# Nanobody Loops on a 3-Hydroxyacyl-ACP Dehydratase

The target was a 3-hydroxyacyl-ACP dehydratase from Fulvivirga, and the binder was a nanobody of 118 residues.

Target sequence: MLNGSLYKINTCEDIDDQIEAELTLDQNHPIFEGHFPGQPVLPGVCLLEILKDLLNTYNDTEYVLRDGSNIKYMKMVDPRQSPELTFKINQKAEDDSLQVSATSYMTNGEANFKFKGLFVKE

Starting nanobody: QVQLVETGGGLVQAGGSLRLSCATSGFDIENYISGWYRQAPGKERELVASIFNVDNIKYADSVKGRFTISRDNAKNTISLEMNSLKPDDTAVYYCNIEDFFFLRLLNWGQGTQVTVSS

This is the structural model for those sequences.
């Protein structure tokens, strides 16, 4: 369970049909104690889980990832240097499917993660 | 199991240069975090340099401008070019590979000794 443990959602707003969510990472979370002595890194799986959690919270629906047609990890996230992430998400619902494109930004404004894919109702 | 073999260590005078190489086998390294770490006697193992997914490179402050990490995905090798070596750089140097998605350590190498004399 990552929301409320690994990260806290500070804001989640709809701005011109784009979801903008700001969150803060818990830099003391055990997940950062991986096999990188002295270099905590947010795992790639966590970025996907955060995206899913944001979509499900915003839509009040249990979507699951069906297809990630384009997933890019561009920068490693060190929570000591980038304690905050901002997700900008575009979604389009079609019946039981949700077409999603999202970009995550680090505290310094650089993009670290881009996603394009399909979620479906569980 | 992934195997990592470090080479290139040795004894060098201060101000000299060495090039470490880490040969990997059993997989393509492109989507993994590759790193060089070092451990001096009585000290914790510390990051020297890491490289992820082409262009994401990080250096310890103590080696910036002197060390260069690189990798050759076609040859599955990770290299560390060390210039302007100082006695404080004396340590065993280890390479490692980690799966970025789950951050699971695939392996450490056996280590190669670098000794910098004054």

Every structure and every outcome below was computed by a model rather than measured at the bench. Residues are numbered sequentially along each chain.

## The second loop (CDR2): positions 56, 58 and 50

The first variant put aspartate in place of Asn56, in the nanobody's second binding loop. No contacts could be assigned to the old asparagine, because the model had not settled on a placement for the starting nanobody. The swap was predicted to boost binding by a large margin, and Asp56 was carried forward in the current lead. In the new model, Asp56 lay against target Lys75 and Met76, and its side chain hydrogen-bonded to the backbone of Met76. Asparagine and aspartate are nearly the same size, so the likely gain was the negative charge, which suits a spot beside a lysine.

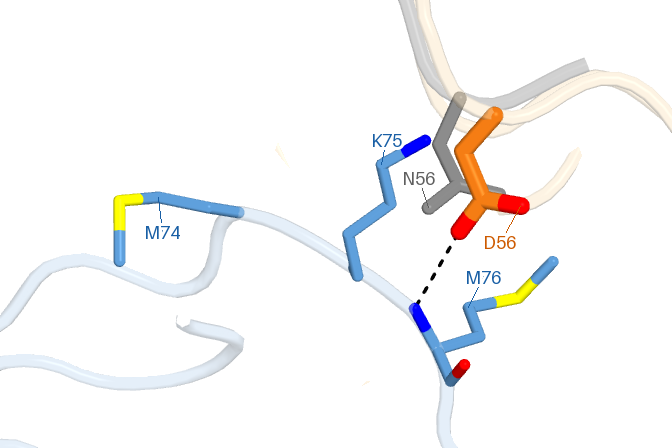
Aspartate in place of Asn56, with the old side chain in gray, the new one in orange and target residues Met74, Lys75 and Met76 in blue. The close-ups each come from a single predicted structure, whose polar contacts are dashed; a bond that most other predictions lack is treated as absent in the text.

The next variant carried arginine in place of Lys58, two residues further along the same loop. The lysine had made only a glancing contact with target Gln39. Predicted affinity rose again, this time by a plain rather than a dramatic step, and Arg58 joined Asp56 in the current lead. The arginine side chain hydrogen-bonded to the backbone of target Met76 and rested against that residue, while the nanobody's Ser50 gained a hydrogen bond to target Gln39. Both side chains are positively charged, so charge alone probably does not account for the difference; arginine's larger, flatter polar group may simply have suited this stretch of backbone better.

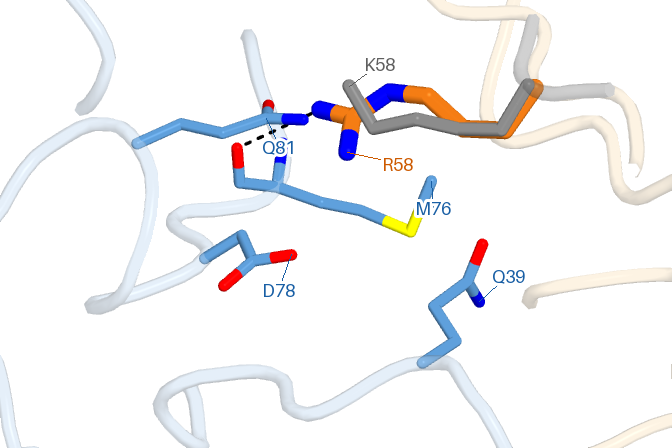
Arginine in place of Lys58, shown with target residues Gln39, Met76, Asp78 and Gln81.

Attention then moved to the start of the loop, with asparagine in place of Ser50. In the current lead, the serine held that hydrogen bond to target Gln39. The asparagine variant scored below the lead, so Ser50 stayed. Asn50 only grazed target Phe36 and Met76, and the bond to Gln39 was gone. Neighbors shifted too: Arg58 lost its hydrogen bond to the Met76 backbone and leaned on Gln39 instead, and Phe100 no longer touched Val41. Glu98 and Leu103 each picked up a hydrogen bond to target His35. One plausible reading is that the bulkier asparagine crowded a place suited to a small side chain.

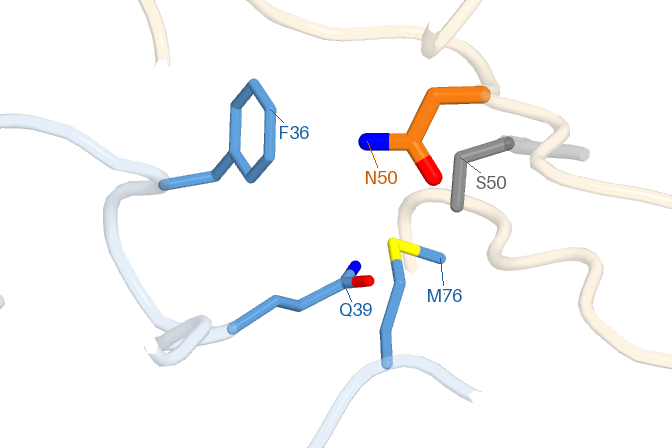
Asparagine in place of Ser50, shown with target residues Phe36, Gln39 and Met76.

## The first and third loops: positions 33, 103, 31 and 100

In the first loop (CDR1), valine was tried in place of Ile33, a residue that packed against target Met76. The variant was predicted to bind more weakly, and isoleucine was kept. Yet Val33 still touched Met76 and even reached Phe36, so the contacts listed do not explain the drop. Valine is one carbon smaller than isoleucine, and a slightly less complete filling of this greasy spot is a possible cause.

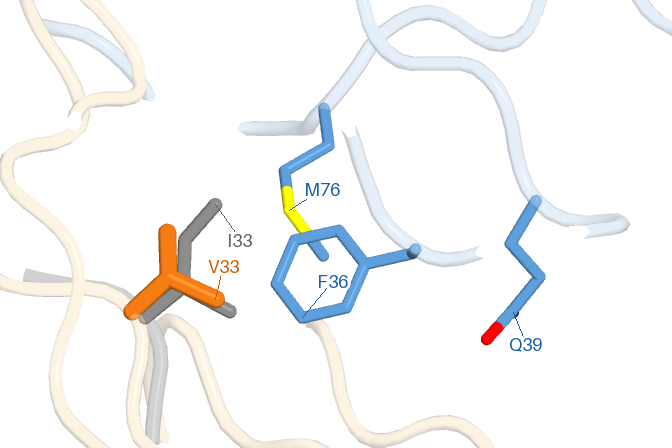
Valine in place of Ile33, shown with target residues Phe36, Gln39 and Met76.

The third loop (CDR3) came next, with phenylalanine in place of Leu103. The leucine sat against target His35, Val41 and Pro43. In silico, this variant ran level with the current lead, which was left unchanged. Phe103 covered Phe36, Pro40, Val41 and Pro43, and its backbone hydrogen-bonded to His35. Ile33 gained contact with Val41, but the neighboring Phe102 let go of Val45. Exchanging one hydrophobic side chain for another probably preserved the basic character of the contact.

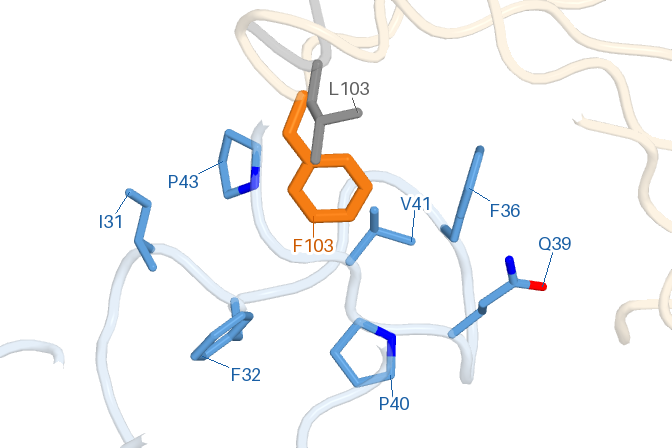
Phenylalanine in place of Leu103, shown with target residues Ile31, Phe32, Phe36, Gln39, Pro40, Val41 and Pro43.

Back in the first loop, glutamine stood in place of Asn31. The asparagine had been at the edge of the interface, with no more than a slight touch on target Tyr73. Predicted affinity fell, and Asn31 was retained. Gln31 had no lasting contact with the target at all. The two side chains share the same amide chemistry, so the extra length of glutamine is the obvious suspect, although losing so small a contact hardly accounts for the result.

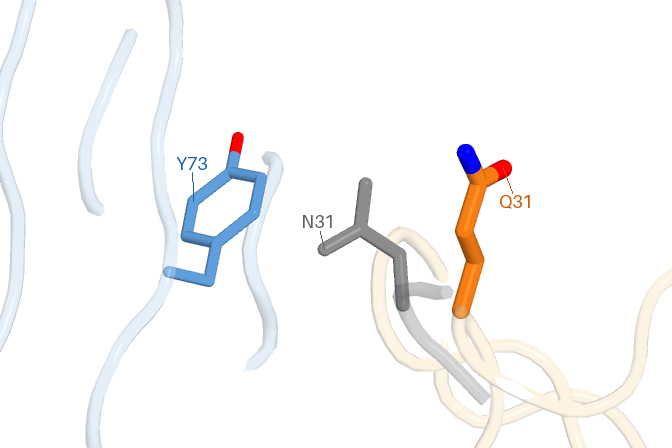
Glutamine in place of Asn31, shown with target residue Tyr73.

The following variant had glycine in place of Phe100, in the third loop. This phenylalanine packed against target Val41, Gly44, Tyr73 and Met76, and its backbone shared a hydrogen bond with the backbone of Gly44. The swap was predicted to diminish binding severely, so Phe100 remained. The backbone bond to Gly44 survived, but all the side-chain packing vanished, and Tyr37 lost its hold on Phe36. Glycine has no side chain to bury, which suggests that the aromatic ring contributed much that the backbone bond could not replace.

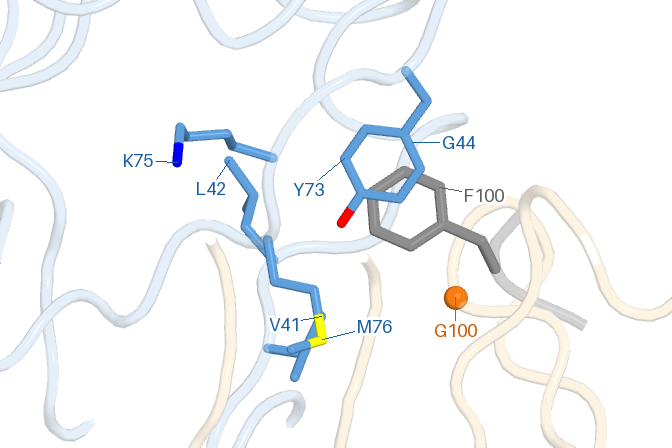
Glycine in place of Phe100, shown with target residues Val41, Leu42, Gly44, Tyr73, Lys75 and Met76.

## The second loop again: positions 58 and 56

Position 58 was revisited with histidine in place of Arg58, the residue whose side chain hydrogen-bonded to the Met76 backbone and packed on Met76. This variant scored far below the current lead, and arginine stayed. His58 lay against target Gln39 and made neither of the old contacts with Met76. Elsewhere, Tyr37 came away from Phe36 and Phe52 from Lys75, while the backbone of Leu103 gained a hydrogen bond to His35. Histidine is shorter than arginine, and it may not have reached far enough.

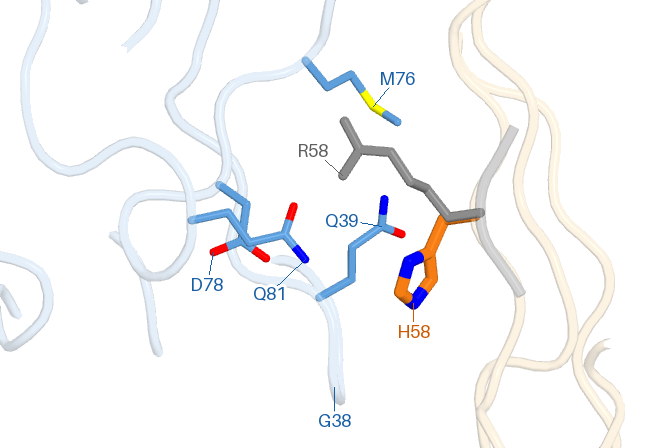
Histidine in place of Arg58, shown with target residues Gly38, Gln39, Met76, Asp78 and Gln81.

Glutamate in place of Asp56 asked whether the acid could be longer. The aspartate was packed against Lys75 and Met76, with its side chain hydrogen-bonded to the Met76 backbone. Despite the conserved charge, the variant was predicted to bind much more weakly, and Asp56 was kept. Glu56 did form a salt bridge with Lys75, as did the nearby Asp55, but the hydrogen bond to the Met76 backbone was lost. So were Ser50's bond to Gln39 and Phe52's contact with Met74. The extra length of glutamate probably upset the fit, and a salt bridge did not make up for it.

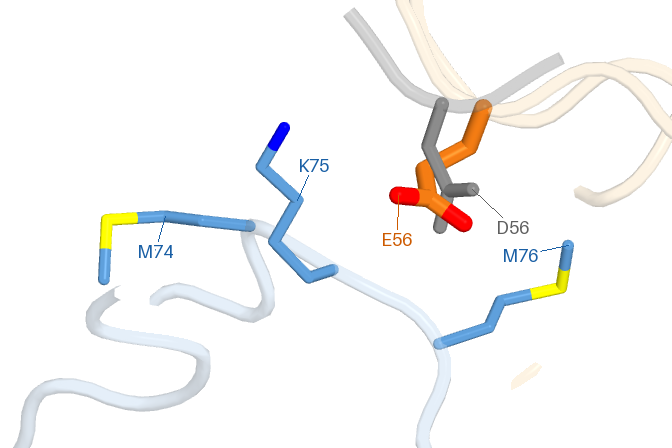
Glutamate in place of Asp56, shown with target residues Met74, Lys75 and Met76.

Tyrosine in place of Asp56 tested a large aromatic ring at the same site, giving up the acid that touched Lys75 and bonded to the Met76 backbone. The variant underperformed the current lead by a wide margin in silico, and the aspartate stayed. The model no longer found a placement it trusted, so there were no new contacts to read. Tyrosine is both bulky and uncharged, and either trait could have been at fault beside Lys75.

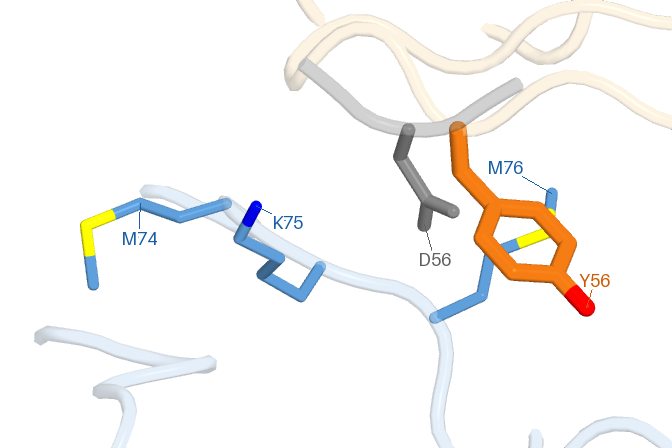
Tyrosine in place of Asp56, shown with target residues Met74, Lys75 and Met76.

## Along the third loop: positions 103, 98, 100, 105 and 101

Position 103 returned with aspartate in place of Leu103, which packed on target His35, Val41 and Pro43. This variant was predicted to bind less tightly than the current lead, and leucine was retained. Asp103 touched only Pro43, while Phe52 lost Met74 and Phe102 lost Val45. A charged side chain is costly to bury against hydrophobic neighbors such as Val41 and Pro43, which fits both this drop and the even result with phenylalanine.

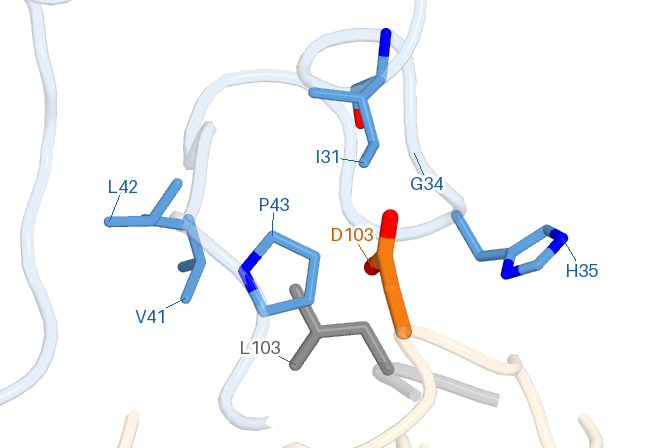
Aspartate in place of Leu103, shown with target residues Ile31, Gly34, His35, Val41, Leu42 and Pro43.

Nearer the start of the loop, proline took the place of Glu98, whose side chain leaned on target Phe36. The swap left predicted affinity about where it was, and the lead kept its glutamate. Pro98 only brushed Phe36. Leu47 and Leu103 moved onto Phe36, and the backbone of Leu47 hydrogen-bonded to Gln39; against that, Tyr37 lost Phe36, Ser50 lost its bond to Gln39, and Phe100 lost Val41. Glutamate's charge had no charged partner on the target here, so perhaps little was given up with it.

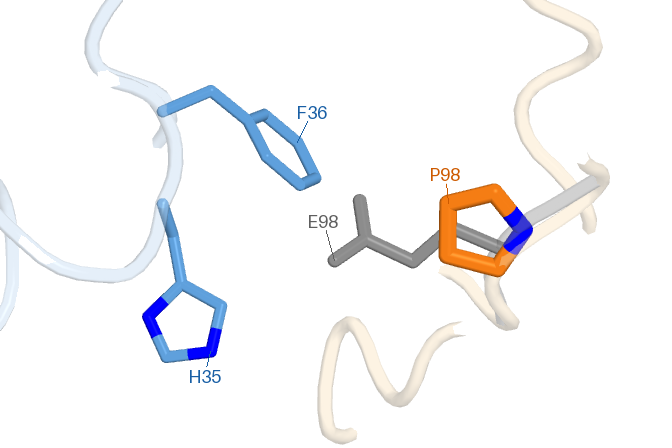
Proline in place of Glu98, shown with target residues His35 and Phe36.

The next variant placed leucine at position 100, in place of the phenylalanine that packed on Val41, Gly44, Tyr73 and Met76 and shared a backbone bond with Gly44. Predicted affinity fell sharply, and Phe100 was kept. Leu100 held on to the backbone bond and to Tyr73, but no longer packed on the other three residues. Leucine is hydrophobic too, so greasiness alone was apparently not enough; the size or the flat aromatic face of phenylalanine seems to have mattered.

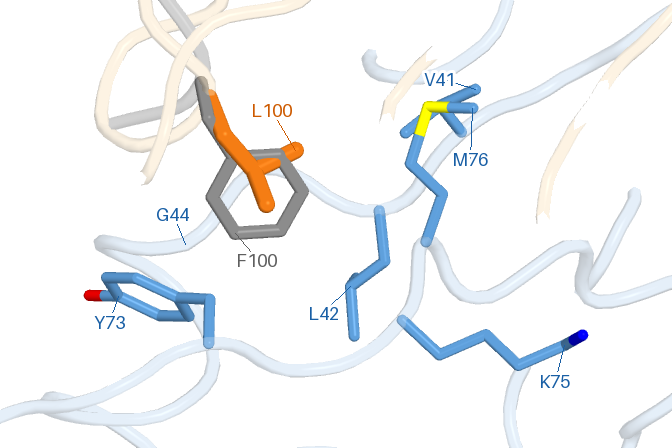
Leucine in place of Phe100, shown with target residues Val41, Leu42, Gly44, Tyr73, Lys75 and Met76.

Asparagine then stood in place of Leu105, which had no lasting contact with the target in the current lead. The variant scored below that lead, and leucine stayed. Asn105 made no steady contact either, so any effect was presumably indirect. Around it, Tyr37 lost Phe36, Leu47 lost its packing on Gln39, and Ser50 lost its hydrogen bond to Gln39, while Glu98 gained one to His35. A polar side chain may have been less comfortable in these surroundings than a hydrophobic one.

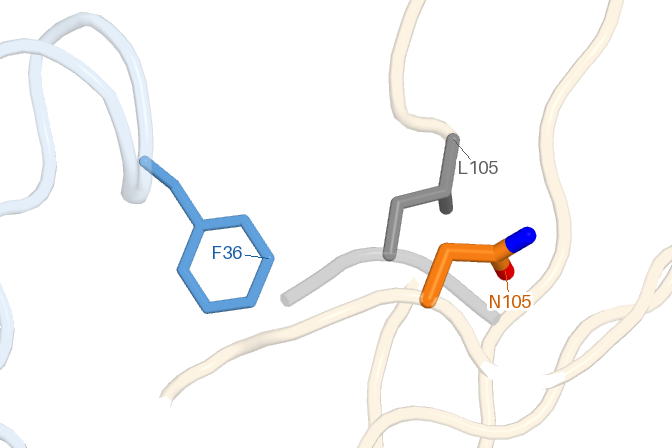
Asparagine in place of Leu105, shown with target residue Phe36.

At position 101, proline replaced a phenylalanine that packed on target Gly44, Val45, Leu48 and Tyr73 while its backbone bonded to the backbones of Gly44 and Val45. The variant was predicted to bind more weakly, and Phe101 remained. The backbone bonds persisted, but the side chain now met only Tyr73. Leu47 and Arg58 shifted onto Phe36, Arg58 also touched Val41, and Ser50's bond to Gln39 disappeared, as did Phe52's contact with Met74. Proline's small, rigid ring probably offered too little to fill the space.

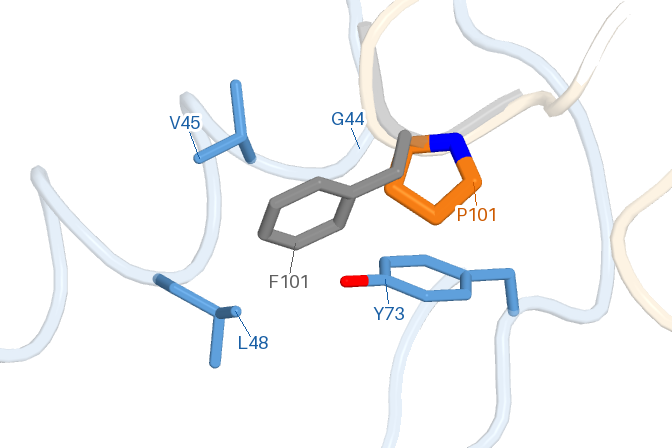
Proline in place of Phe101, shown with target residues Gly44, Val45, Leu48 and Tyr73.

## Between the second and third loops: positions 56, 105 and 101

Valine in place of Asp56 offered a compact side chain without the acid that had met Lys75 and the Met76 backbone. It was predicted to bind far more weakly than the current lead, which kept its aspartate. Once more, the model gave no dependable placement. Valine is close to aspartate in size but can neither carry a charge nor hydrogen-bond through its side chain, so modest size alone does not appear to satisfy this site.

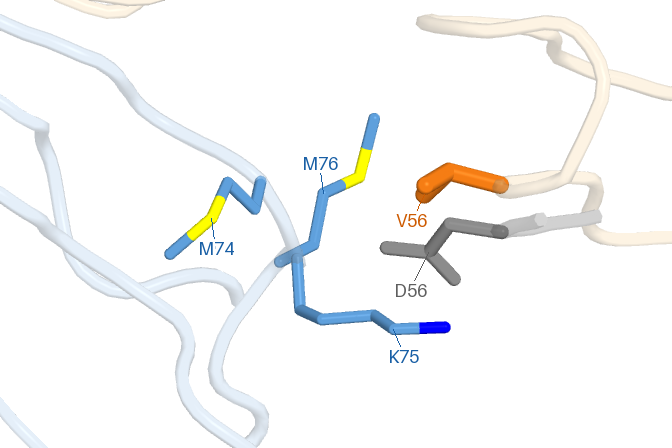
Valine in place of Asp56, shown with target residues Met74, Lys75 and Met76.

Phenylalanine in place of Leu105 revisited a position with no steady target contact of its own. The result was a tie in predicted affinity, and the lead was not changed. Phe105 made no lasting contact either, though Ile33 gained Val41 and Ser50 gained Phe36. Unlike asparagine, phenylalanine kept the position hydrophobic, which may be why it was tolerated.

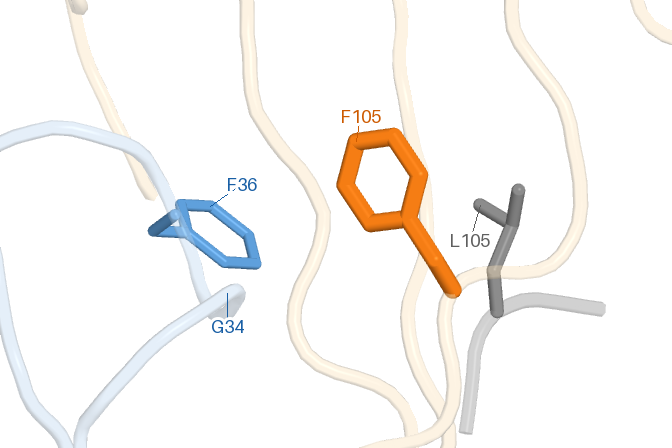
Phenylalanine in place of Leu105, shown with target residues Gly34 and Phe36.

Arginine in place of Asp56 reversed the charge of the residue that rested on Lys75 and Met76 and bonded to the Met76 backbone. The variant scored far below the current lead, and Asp56 was retained. Here too, the modelled complex lost any trustworthy placement. A positive side chain facing Lys75 would be expected to repel it, and arginine is also much larger than aspartate.

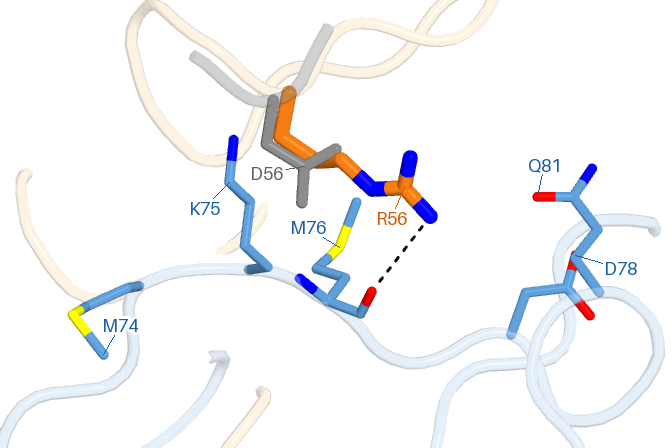
Arginine in place of Asp56, shown with target residues Met74, Lys75, Met76, Asp78 and Gln81.

Leucine in place of Phe101 came next, again replacing a ring that packed on Gly44, Val45, Leu48 and Tyr73 above two backbone bonds. This variant outperformed the current lead in silico by a plain margin, and Leu101 was carried forward. Both backbone bonds, to Gly44 and Val45, were preserved, and the side chain packed on Gly44 and Tyr73. It touched fewer residues than phenylalanine had, so the contacts do not explain the gain. Perhaps a smaller, flexible hydrophobic side chain sat more easily here than either a large ring or a rigid proline.

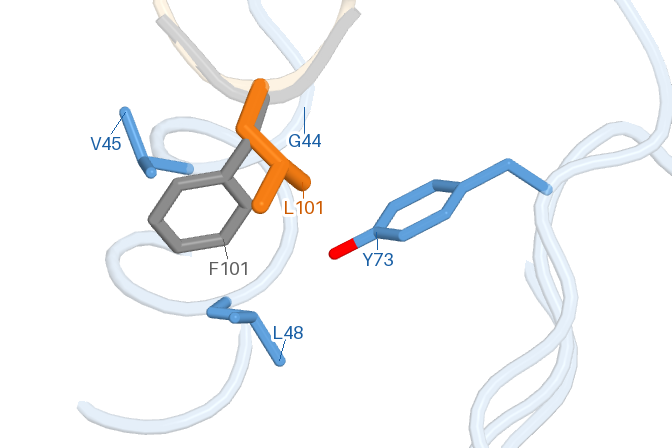
Leucine in place of Phe101, shown with target residues Gly44, Val45, Leu48 and Tyr73.

## The complete interface

That variant was the best design overall. It joined Asp56, Arg58 and Leu101 in one nanobody, and its predicted affinity was far above that of the starting design.

Best design: QVQLVETGGGLVQAGGSLRLSCATSGFDIENYISGWYRQAPGKERELVASIFNVDDIRYADSVKGRFTISRDNAKNTISLEMNSLKPDDTAVYYCNIEDFLFLRLLNWGQGTQVTVSS

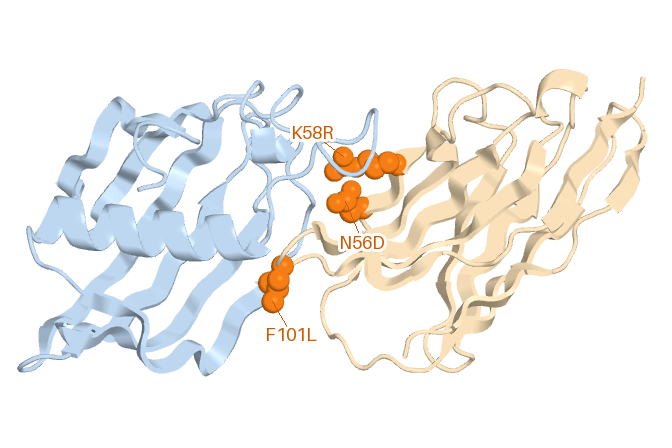
The whole modelled complex, with the target in pale blue, the nanobody in pale orange and the side chains that differ from the start as orange spheres.

## What this target wants from a binder

The predictions favor a nanobody that grips the target's 73–76 stretch with its second loop and the 41–45 stretch with its third. Position 56 was the most demanding. It favored a short acid that could meet Lys75 and hydrogen-bond to the Met76 backbone. A longer acid, a compact hydrophobic residue, a large ring and a positive charge all fell far behind. At position 58, arginine was favored over both lysine and histidine.

In the third loop, position 100 called for phenylalanine: glycine and leucine both kept the backbone bond to Gly44 yet lost heavily. Position 101 favored leucine over phenylalanine, and phenylalanine over proline, for reasons the contacts leave open. Positions 103 and 105 accepted leucine or phenylalanine about equally but did worse with a polar or charged replacement, so hydrophobic side chains look safest there. Position 98 appeared tolerant, with glutamate and proline nearly even.

Smaller lessons rest on single swaps. Serine was favored over asparagine at 50, isoleucine over valine at 33, and asparagine over glutamine at 31. Ser50's hydrogen bond to Gln39 looks helpful but not decisive, since the proline variant at position 98 lost it and still held level.

The predictions therefore advise against placing bulk or positive charge beside Lys75, trimming the ring at position 100, or putting polar groups at 103 and 105. They also caution against judging a swap by its contacts alone: a new salt bridge accompanied a large predicted loss at position 56, and a smaller set of contacts accompanied a gain at 101.